# An antibody Fv against a DUF4258 domain protein

The target was a DUF4258 domain-containing protein from Negativicutes, and the binder was an antibody Fv. Residues are numbered sequentially along each chain shown, rather than by an antibody convention.

Target sequence: MYWTEHVGKRLIKRSISPDEVIQVLLHGQIIEHYEDDYPFPSCLSFSMIGTRPLHVVCSIGNGQLFIITAYEPDPTEWDTTFTKRRKEGGLS

Starting Fv: VH: EVQLVESGGGLVQPKGSLKLSCAASGFTFSDDNMNWVRQAPGKGLEWVARILKKPLDYVTYYADSVKDRFTISRDDSQSMLYLQMNNLKTEDTAMYYCVRISDQYWGQGTSVTVSS VL: DIQMTQSPASLSASVGETVTITCRASGNIHKNLAWFQQKQGKSPQLLVYNADKLADGVPSRFSGSGSGTQYSLKINSLQPEDFGSYYCQHVDVSSATFGGGTKLEIK

Co-folded model of the target and the binder:
């Protein structure tokens, strides 16, 4: 599992720990797939960590996992389950 | 038909600023990750910056040579990619290309000359 | 960071010859390598992706091969329109790296 220094700084700014990212990846649910992304497929995973919903975006290739980003889902963009986008522009 | 049309290049003095634009048409721009790539006159290709699509949180990456001076951005509602270039140096002189990552489609480029 | 070493830097060949251009990566890149052709005054065009897959519309006289750290682009039966520069590229999640390029001149 890899991430850049930039991703690490972004997680700190968002108060998201590496342990929380790992919990989402281990116990979470993949809610979106981007199988045609280049150079590797990407996906979005979701889990509740306590009362806190977290999304983790990763790219998967060559037997390795790259963390692209993580965030708490914005309720203006995600439904109350944190798994479906609110309809505007038709993403997913 | 897919088109990527770069604009905003020109002659600029060192330490100046310039903003490049890339107008995308013929595809759903918001579905794609995008690069800027440059080529100095008579030289090889150099990757400059990448911006990811909205579902990937618009994450950006930069080459070390431009980090903290250049900013890549996008406007999905207008299908536009941008490169804000600050504190320009003579070594930034190049043709700048907008590139759609999914299939490596390149625009025609816009020329930037940084000269005193 | 992966560095790409492309050779030769320049190459002269006659129409009808077969030429090979090589790229060596500083570490295993798992076939995440593309080849581009750039004709003078034009933008680059994709020839090969994922080391050995031809892009749409590319003539079958072009072929890519390799694995690990060693990759090649082969042009069989060289045509006058194949004159130009060739670049390999490795792409990962957070960056991209081009080889130094090969200028192919037709005798």
């Amino acid at each position: 599992m890899y991430w850049t220094e930039h991703v690490g700084k972004r997680l700190i700014k968002r108060s998201i720990s590496p342990d929380e990212v790992i919990q989402v990846l281990l116990h979470g649910q993949i809610i979106e797939h981007y199988e045609d992304d280049y150079p590797f497929p990407s996906c979005l995973s979701f889990s509740m960590i306590g009362t806190r919903p977290l999304h983790v975006v990763c790219s998967i290739g060559n037997g390795q996992l790259f963390i692209i980003t993580a965030y708490e889902p914005d309720p203006t963009e995600w439904d109350t389950t944190f798994t479906k986008r609110r309809k505007e522009g038709g993403l997913s | 038909e897919v088109q990527l049309v770069e604009s905003g290049g020109g002659l600029v003095q060192p330490k100046g600023s310039l903003k490049l634009s890339c107008a995308a048409s013929g595809f759903t721009f918001s579905d794609d990750n995008m690069n800027w790539v440059r080529q100095a006159p008579g030289k090889g290709l150099e990757w400059v910056a990448r911006i990811l699509k909205k579902p990937l949180d618009y994450v950006t990456y930069y080459a070390d040579s431009v980090k903290d001076r250049f900013t890549i951005s996008r406007d999905d509602s207008q299908s536009m990619l941008y490169l804000q270039m600050n504190n320009l140096k003579t070594e930034d002189t190049a043709m700048y290309y907008c590139v759609r990552i999914s299939d490596q489609y390149w625009g025609q480029g816009t020329s930037v000359t940084v000269s005193s | 960071d992966i560095q790409m070493t492309q050779s030769p830097a320049s190459l002269s060949a006659s129409v009808g010859e077969t030429v090979t251009i090589t790229c060596r990566a500083s570490g295993n890149i798992h076939k995440n390598l593309a080849w581009f052709q750039q004709k003078q005054g034009k933008s680059p065009q994709l020839l090969v992706y994922n080391a050995d897959k031809l892009a749409d519309g590319v003539p079958s006289r072009f072929s890519g091969s390799g694995s690990g750290t060693q990759y090649s682009l082969k042009i069989n039966s060289l045509q006058p329109e194949d004159f130009g520069s060739y670049y390999c590229q490795h792409v990962d999640v957070s960056s991209a790296t081009f080889g130094g390029g090969t200028k192919l001149e037709i005798k």

The site on the target combined strand residues, including Y34, S42, V57, F66, I68, T69 and Y71, with a loop carrying D37, Y38, P39 and F40. A helix supplied R10 and R14. In the starting model, CDR-H2 met the strands, the arginines and D37, while CDR-H3 and the light chain lay mainly against the loop.

All structures and binding effects here were computed rather than measured, and the predictions may be mistaken. Each variant was built on the best design so far, called the parent, and only a predicted improvement was carried forward.

## 1. Heavy-chain I101→A

Against the target, the I101→A variant was predicted to perform on par with the parent. In CDR-H3, isoleucine had rested against target Y38, which alanine only grazed. Elsewhere, heavy-chain L52 gained contact with target I68, and heavy-chain D57 lost a backbone hydrogen bond to target R10. Either the Y38 contact contributed little or these shifts offset one another.

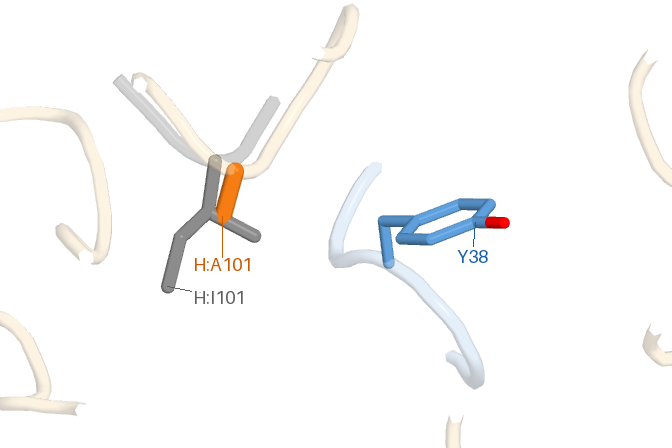
Heavy-chain I101→A beside target Y38, with the old side chain in gray, the new one in orange and the target in blue. Here and below, any dashes link polar atoms that lie close in one sampled model; some don't hold up in repeat predictions, and the text doesn't count them.

## 2. Heavy-chain L56→R

With L56→R, the Fv likely ranked below the parent as a binder. This CDR-H2 leucine had nestled against target Y34 and V57. Arginine kept Y34 and formed a salt bridge to target D37, but left V57. The new ion pair apparently did not repay the lost nonpolar contact and the cost of confining a long, charged side chain.

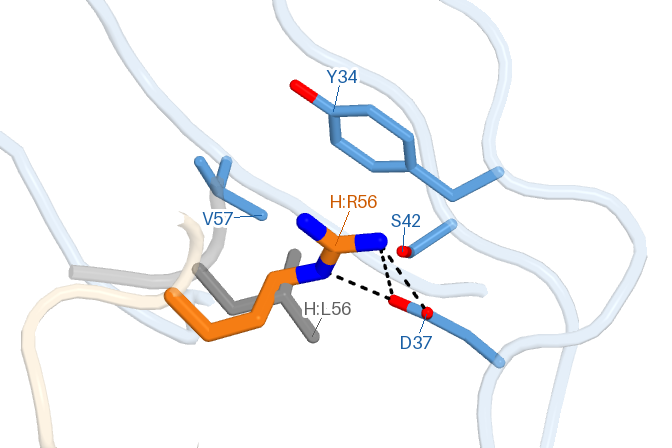
Heavy-chain L56→R among target Y34, D37, S42 and V57.

## 3. Heavy-chain L56→H

L56→H was predicted to leave the Fv about as potent a binder as the parent. Histidine preserved the contacts with target Y34 and V57, reached I68 and hydrogen-bonded to D37 and S42. Heavy-chain Y61 also met target T4, while heavy-chain K53 lost its contact with target Y34. The richer network brought no clear net gain, and leucine stayed.

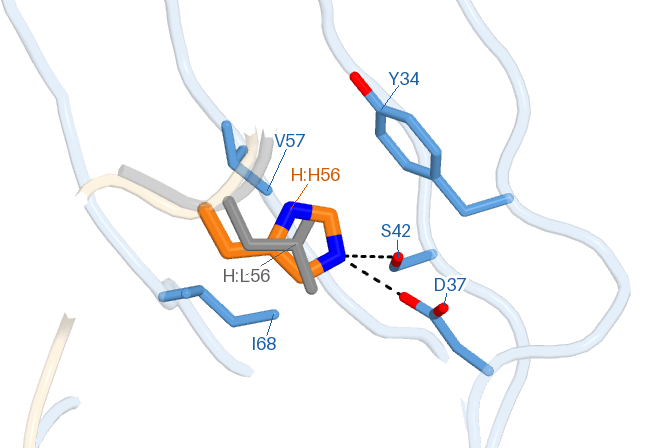
Heavy-chain L56→H with target Y34, D37, S42, V57 and I68.

## 4. Heavy-chain N33→Q

One would have expected the N33→Q variant to bind about as tightly as the parent. Asparagine, in CDR-H1, had only brushed target D37. Glutamine extended the same amide by a methylene and skimmed both D37 and Y38. Neither residue made a firm contact, consistent with the unchanged outcome.

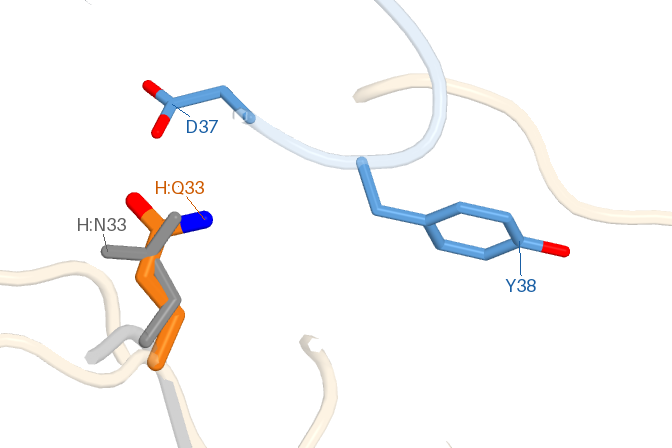
Heavy-chain N33→Q near target D37 and Y38.

## 5. Light-chain N32→H

Predicted binding by the N32→H variant trailed that of the parent. Both the original CDR-L1 asparagine and the histidine lay against target F40, so the local contacts did not explain the decline. Heavy-chain K53 lost its contact with target Y34, perhaps because the bulkier ring altered how the Fv was seated.

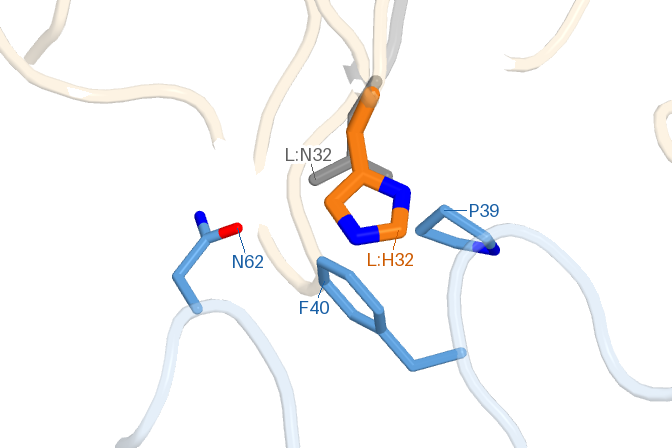
Light-chain N32→H alongside target P39, F40 and N62.

## 6. Heavy-chain N33→L

With N33→L in place, the modelled Fv engaged the target less well than the parent did. A faint contact with target D37 gave way to an equally faint one with Y38. Leucine probably removed a polar group from the vicinity of the aspartate without providing a well-fitted surface in return.

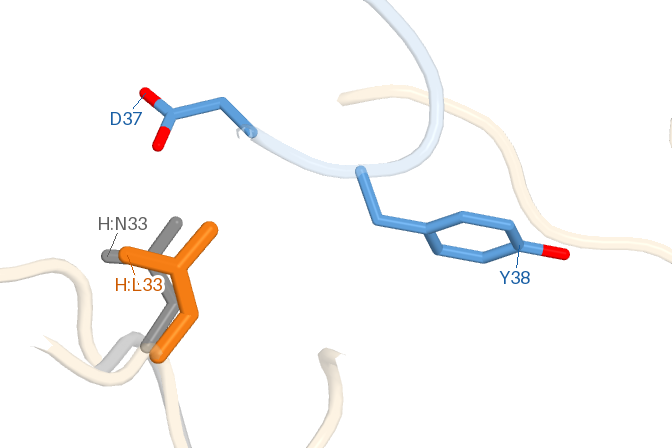
Heavy-chain N33→L near target D37 and Y38.

## 7. Heavy-chain N33→R

The N33→R variant was predicted to perform far worse than the parent. Where asparagine had hardly reached target D37, arginine pressed against it and formed a salt bridge. However, heavy-chain K53 lost contact with target Y34, and heavy-chain D57 lost its backbone hydrogen bond to target R10. Since K53 already paired with D37 in the parent, a second cation may have crowded the site and displaced CDR-H2.

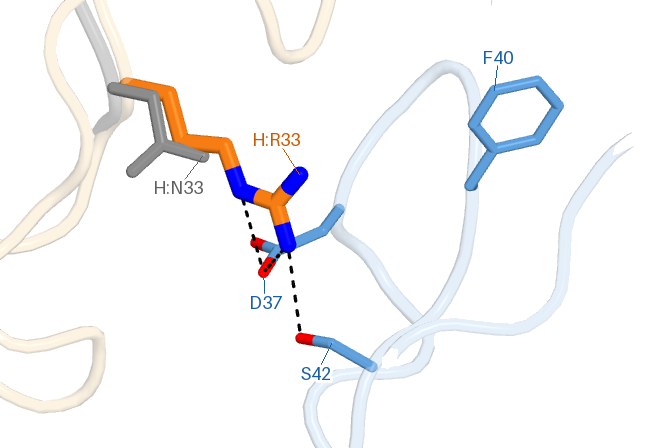
Heavy-chain N33→R with target D37, F40 and S42.

## 8. Light-chain I29→V

With I29→V, the Fv likely ranked alongside the parent. The CDR-L1 isoleucine had made only glancing contact with target N62, and the shorter valine made no consistent contact at all. The position seemed too peripheral for the missing methylene to matter.

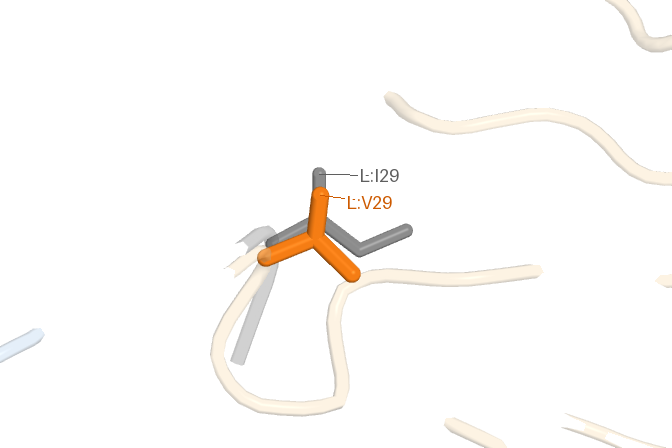
Light-chain I29→V, with no target residue close enough to be drawn.

## 9. Heavy-chain K53→Y

K53→Y was predicted to render the Fv far less potent a binder than the parent. The CDR-H2 lysine had lain along target Y34 and formed a salt bridge with D37. Tyrosine touched and hydrogen-bonded to D37, but gave up both the charge pairing and Y34. New contacts from heavy-chain Y61 to target T4 and from heavy-chain S102 to target Y38 did not compensate. Lysine's combination of an aliphatic stem and a charged tip appeared important here.

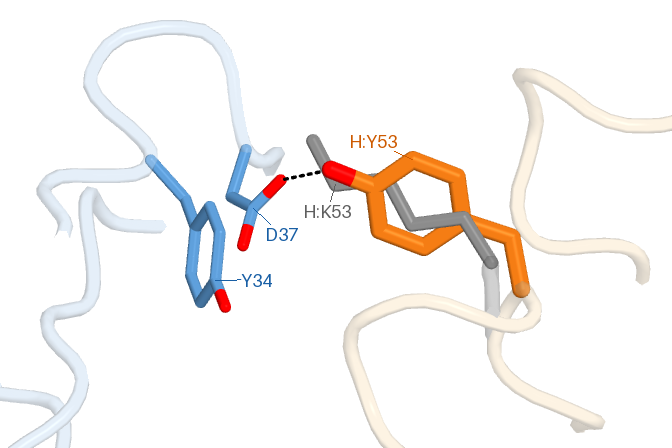
Heavy-chain K53→Y beside target Y34 and D37.

## 10. Heavy-chain N33→F

One would have expected the N33→F variant to bind more tightly than the parent. Phenylalanine turned a marginal approach to target D37 into close contact, and heavy-chain L56 now reached target I68. Given the results with glutamine, leucine and arginine, the advantage plausibly came from a flat, uncharged ring that filled the space without disturbing CDR-H2. This variant became the parent.

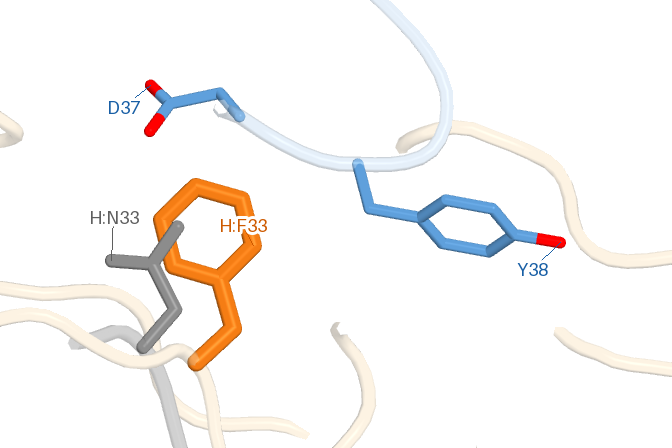
Heavy-chain N33→F next to target D37 and Y38.

## 11. Light-chain S94→A

Computed binding by the S94→A variant resembled that of the parent. In CDR-L3, serine had skimmed target T4 and F66. Alanine settled against F66, and neighboring light-chain V93 gained contact with target S59. A methyl group suits an aromatic neighbor, but the gain was apparently too small to register, and serine stayed.

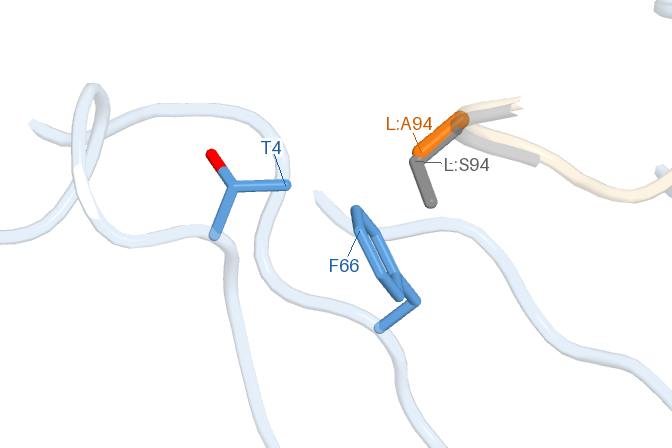
Light-chain S94→A near target T4 and F66.

## 12. Heavy-chain L56→H

With L56→H in place, this time alongside heavy-chain F33, the Fv was predicted to engage the target better than the parent did. Histidine retained leucine's contacts with target Y34, V57 and I68 and added hydrogen bonds to D37 and S42. Imidazole suits such a mixed pocket, offering a flat face and polar edges.

Histidine had made the same contacts in variant 3 without a clear benefit. F33, which also touched target D37, may have helped those bonds pay off, although the contacts did not establish this. H56 was carried forward.

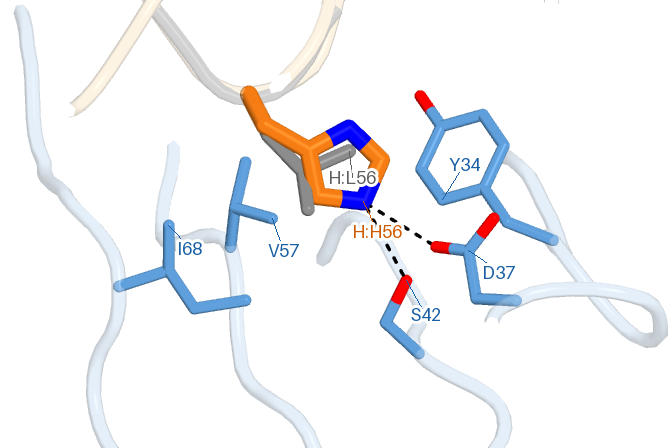
Heavy-chain L56→H in the F33 background, with target Y34, D37, S42, V57 and I68.

## 13. Heavy-chain D57→E

The D57→E variant was predicted to outperform the parent. The CDR-H2 aspartate had formed salt bridges with target R10 and R14, besides touching and hydrogen-bonding to T69. Glutamate gave up R10, kept R14 and T69, and reached Y71. Heavy-chain K53 also lay against target Y34 again. The extra methylene seemingly allowed a better fit that outweighed the lost ion pair, and E57 joined the parent.

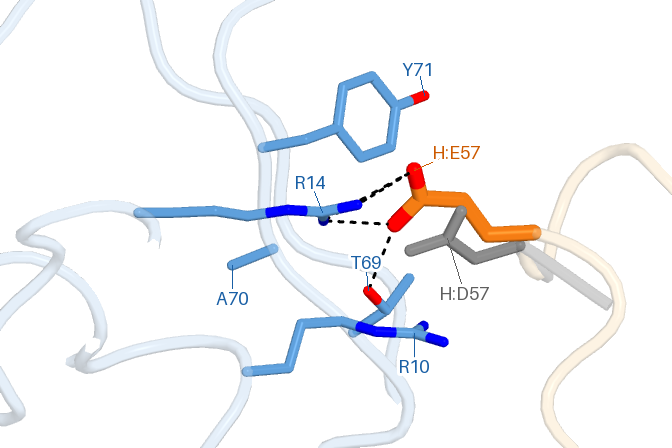
Heavy-chain D57→E among target R10, R14, T69, A70 and Y71.

## 14. Heavy-chain H56→I

With H56→I, the Fv likely ranked far below the parent. Isoleucine still touched target Y34, V57 and I68 but could not hydrogen-bond to D37 or S42, and heavy-chain L52 lost contact with target I68. The missing bonds probably mattered. Yet leucine, which also lacked them, had matched histidine in the starting background, so isoleucine's β-branched shape may have added to the penalty.

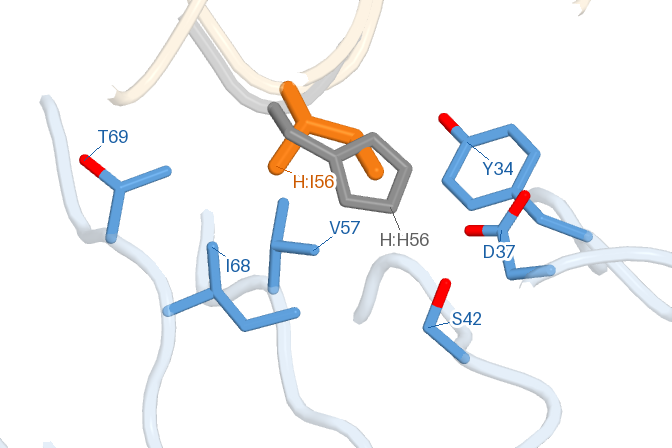
Heavy-chain H56→I with target Y34, D37, S42, V57, I68 and T69.

## 15. Heavy-chain E57→W

E57→W was predicted to make the Fv a less potent binder than the parent. Tryptophan still covered target T69 and Y71, but the salt bridge to R14 and the hydrogen bond to T69 disappeared. Heavy-chain K53 also slipped away from target Y34. Aromatic bulk seemed a poor replacement for a carboxylate on this arginine-lined edge.

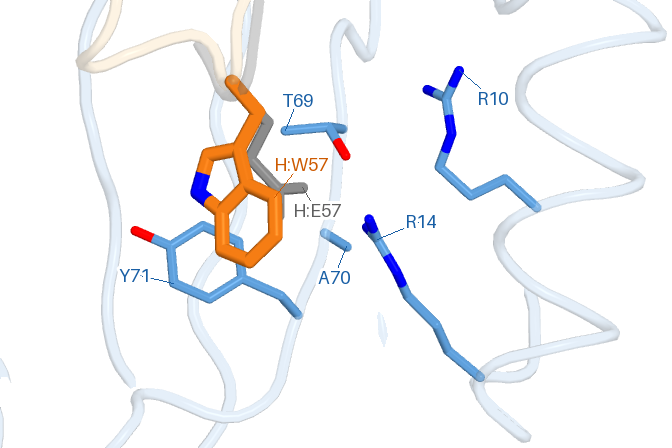
Heavy-chain E57→W among target R10, R14, T69, A70 and Y71.

## 16. Light-chain S94→K

One would have expected the S94→K variant to bind about as tightly as the parent. In this background serine already touched target F66. Lysine kept that contact and extended to T4, but found no acidic partner. The similar outcomes for serine, alanine and lysine suggested a permissive position.

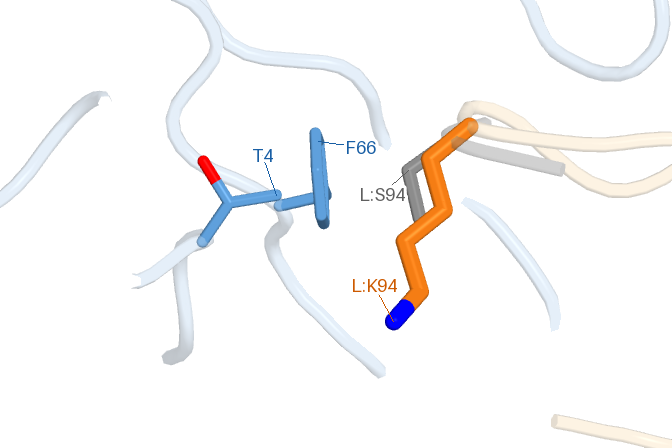
Light-chain S94→K near target T4 and F66.

## 17. Light-chain V93→P

Modelled binding by the V93→P variant was comparable to that of the parent. The CDR-L3 valine had contacted target F40, S59 and F66. Proline kept both aromatic partners and exchanged S59 for P39, while light-chain N32 lost contact with target F40. Either compact, nonpolar residue appeared able to serve this patch, and valine stayed.

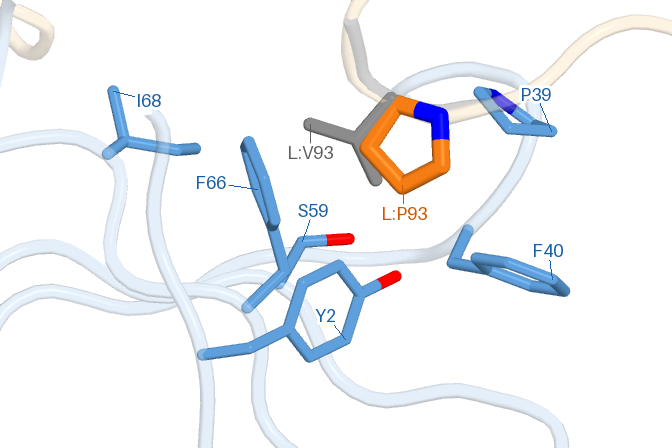
Light-chain V93→P with target Y2, P39, F40, S59, F66 and I68.

## 18. Heavy-chain F33→I

With F33→I in place, the Fv was predicted to engage the target far less well than the parent did. Isoleucine abandoned the ring's contact with target D37 and only grazed Y38. Heavy-chain K53 and H56 both lost contact with target Y34. As with leucine earlier, hydrophobicity alone did not suffice, which suggested that the ring's shape helped to seat CDR-H2.

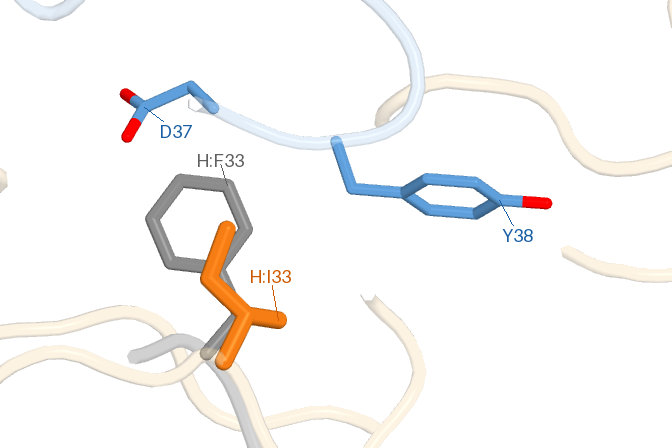
Heavy-chain F33→I near target D37 and Y38.

## The resulting design and its recognition site

The best design was variant 13, carrying heavy-chain N33→F + L56→H + D57→E. It was predicted to bind far better than the starting Fv, and its interface was modelled with confidence.

Final Fv: VH: EVQLVESGGGLVQPKGSLKLSCAASGFTFSDDFMNWVRQAPGKGLEWVARILKKPHEYVTYYADSVKDRFTISRDDSQSMLYLQMNNLKTEDTAMYYCVRISDQYWGQGTSVTVSS VL: DIQMTQSPASLSASVGETVTITCRASGNIHKNLAWFQQKQGKSPQLLVYNADKLADGVPSRFSGSGSGTQYSLKINSLQPEDFGSYYCQHVDVSSATFGGGTKLEIK

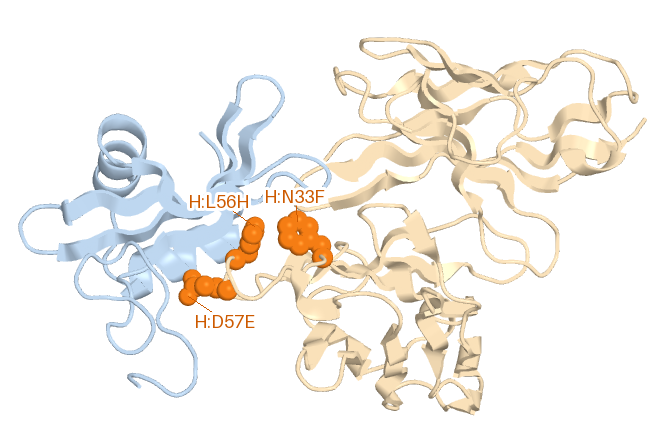
The whole final complex, with the target in pale blue, the Fv in pale orange and the side chains that differ from the start as orange spheres.

The predictions placed the most demanding part of the interface around target Y34 and D37. On the heavy chain, they favored a flat aromatic ring at position 33, a lysine at 53 to span Y34 and D37, and a histidine at 56. That histidine combined nonpolar contact with hydrogen bonds to D37 and S42, and its advantage emerged only with F33 present. Heavy-chain position 57 favored an acid, preferably glutamate, to pair with target R14 while reaching T69 and Y71.

Around this core, heavy-chain L52 and V59 covered target I68, while light-chain V91 and V93 met the surface formed by target Y38, P39, F40 and F66. Light-chain positions 29, 93 and 94 and heavy-chain position 101 tolerated the substitutions tried, without predicted gain.

The predictions argued against arginine at heavy-chain 33 or 56, despite the salt bridges it formed with target D37. They also disfavored leucine or isoleucine at heavy-chain 33, isoleucine at 56, aromatic replacement of the charged residues at 53 and 57, and histidine at light-chain 32. Overall, they favored side chains that matched both the shape and the polarity of the site while leaving neighboring contacts intact.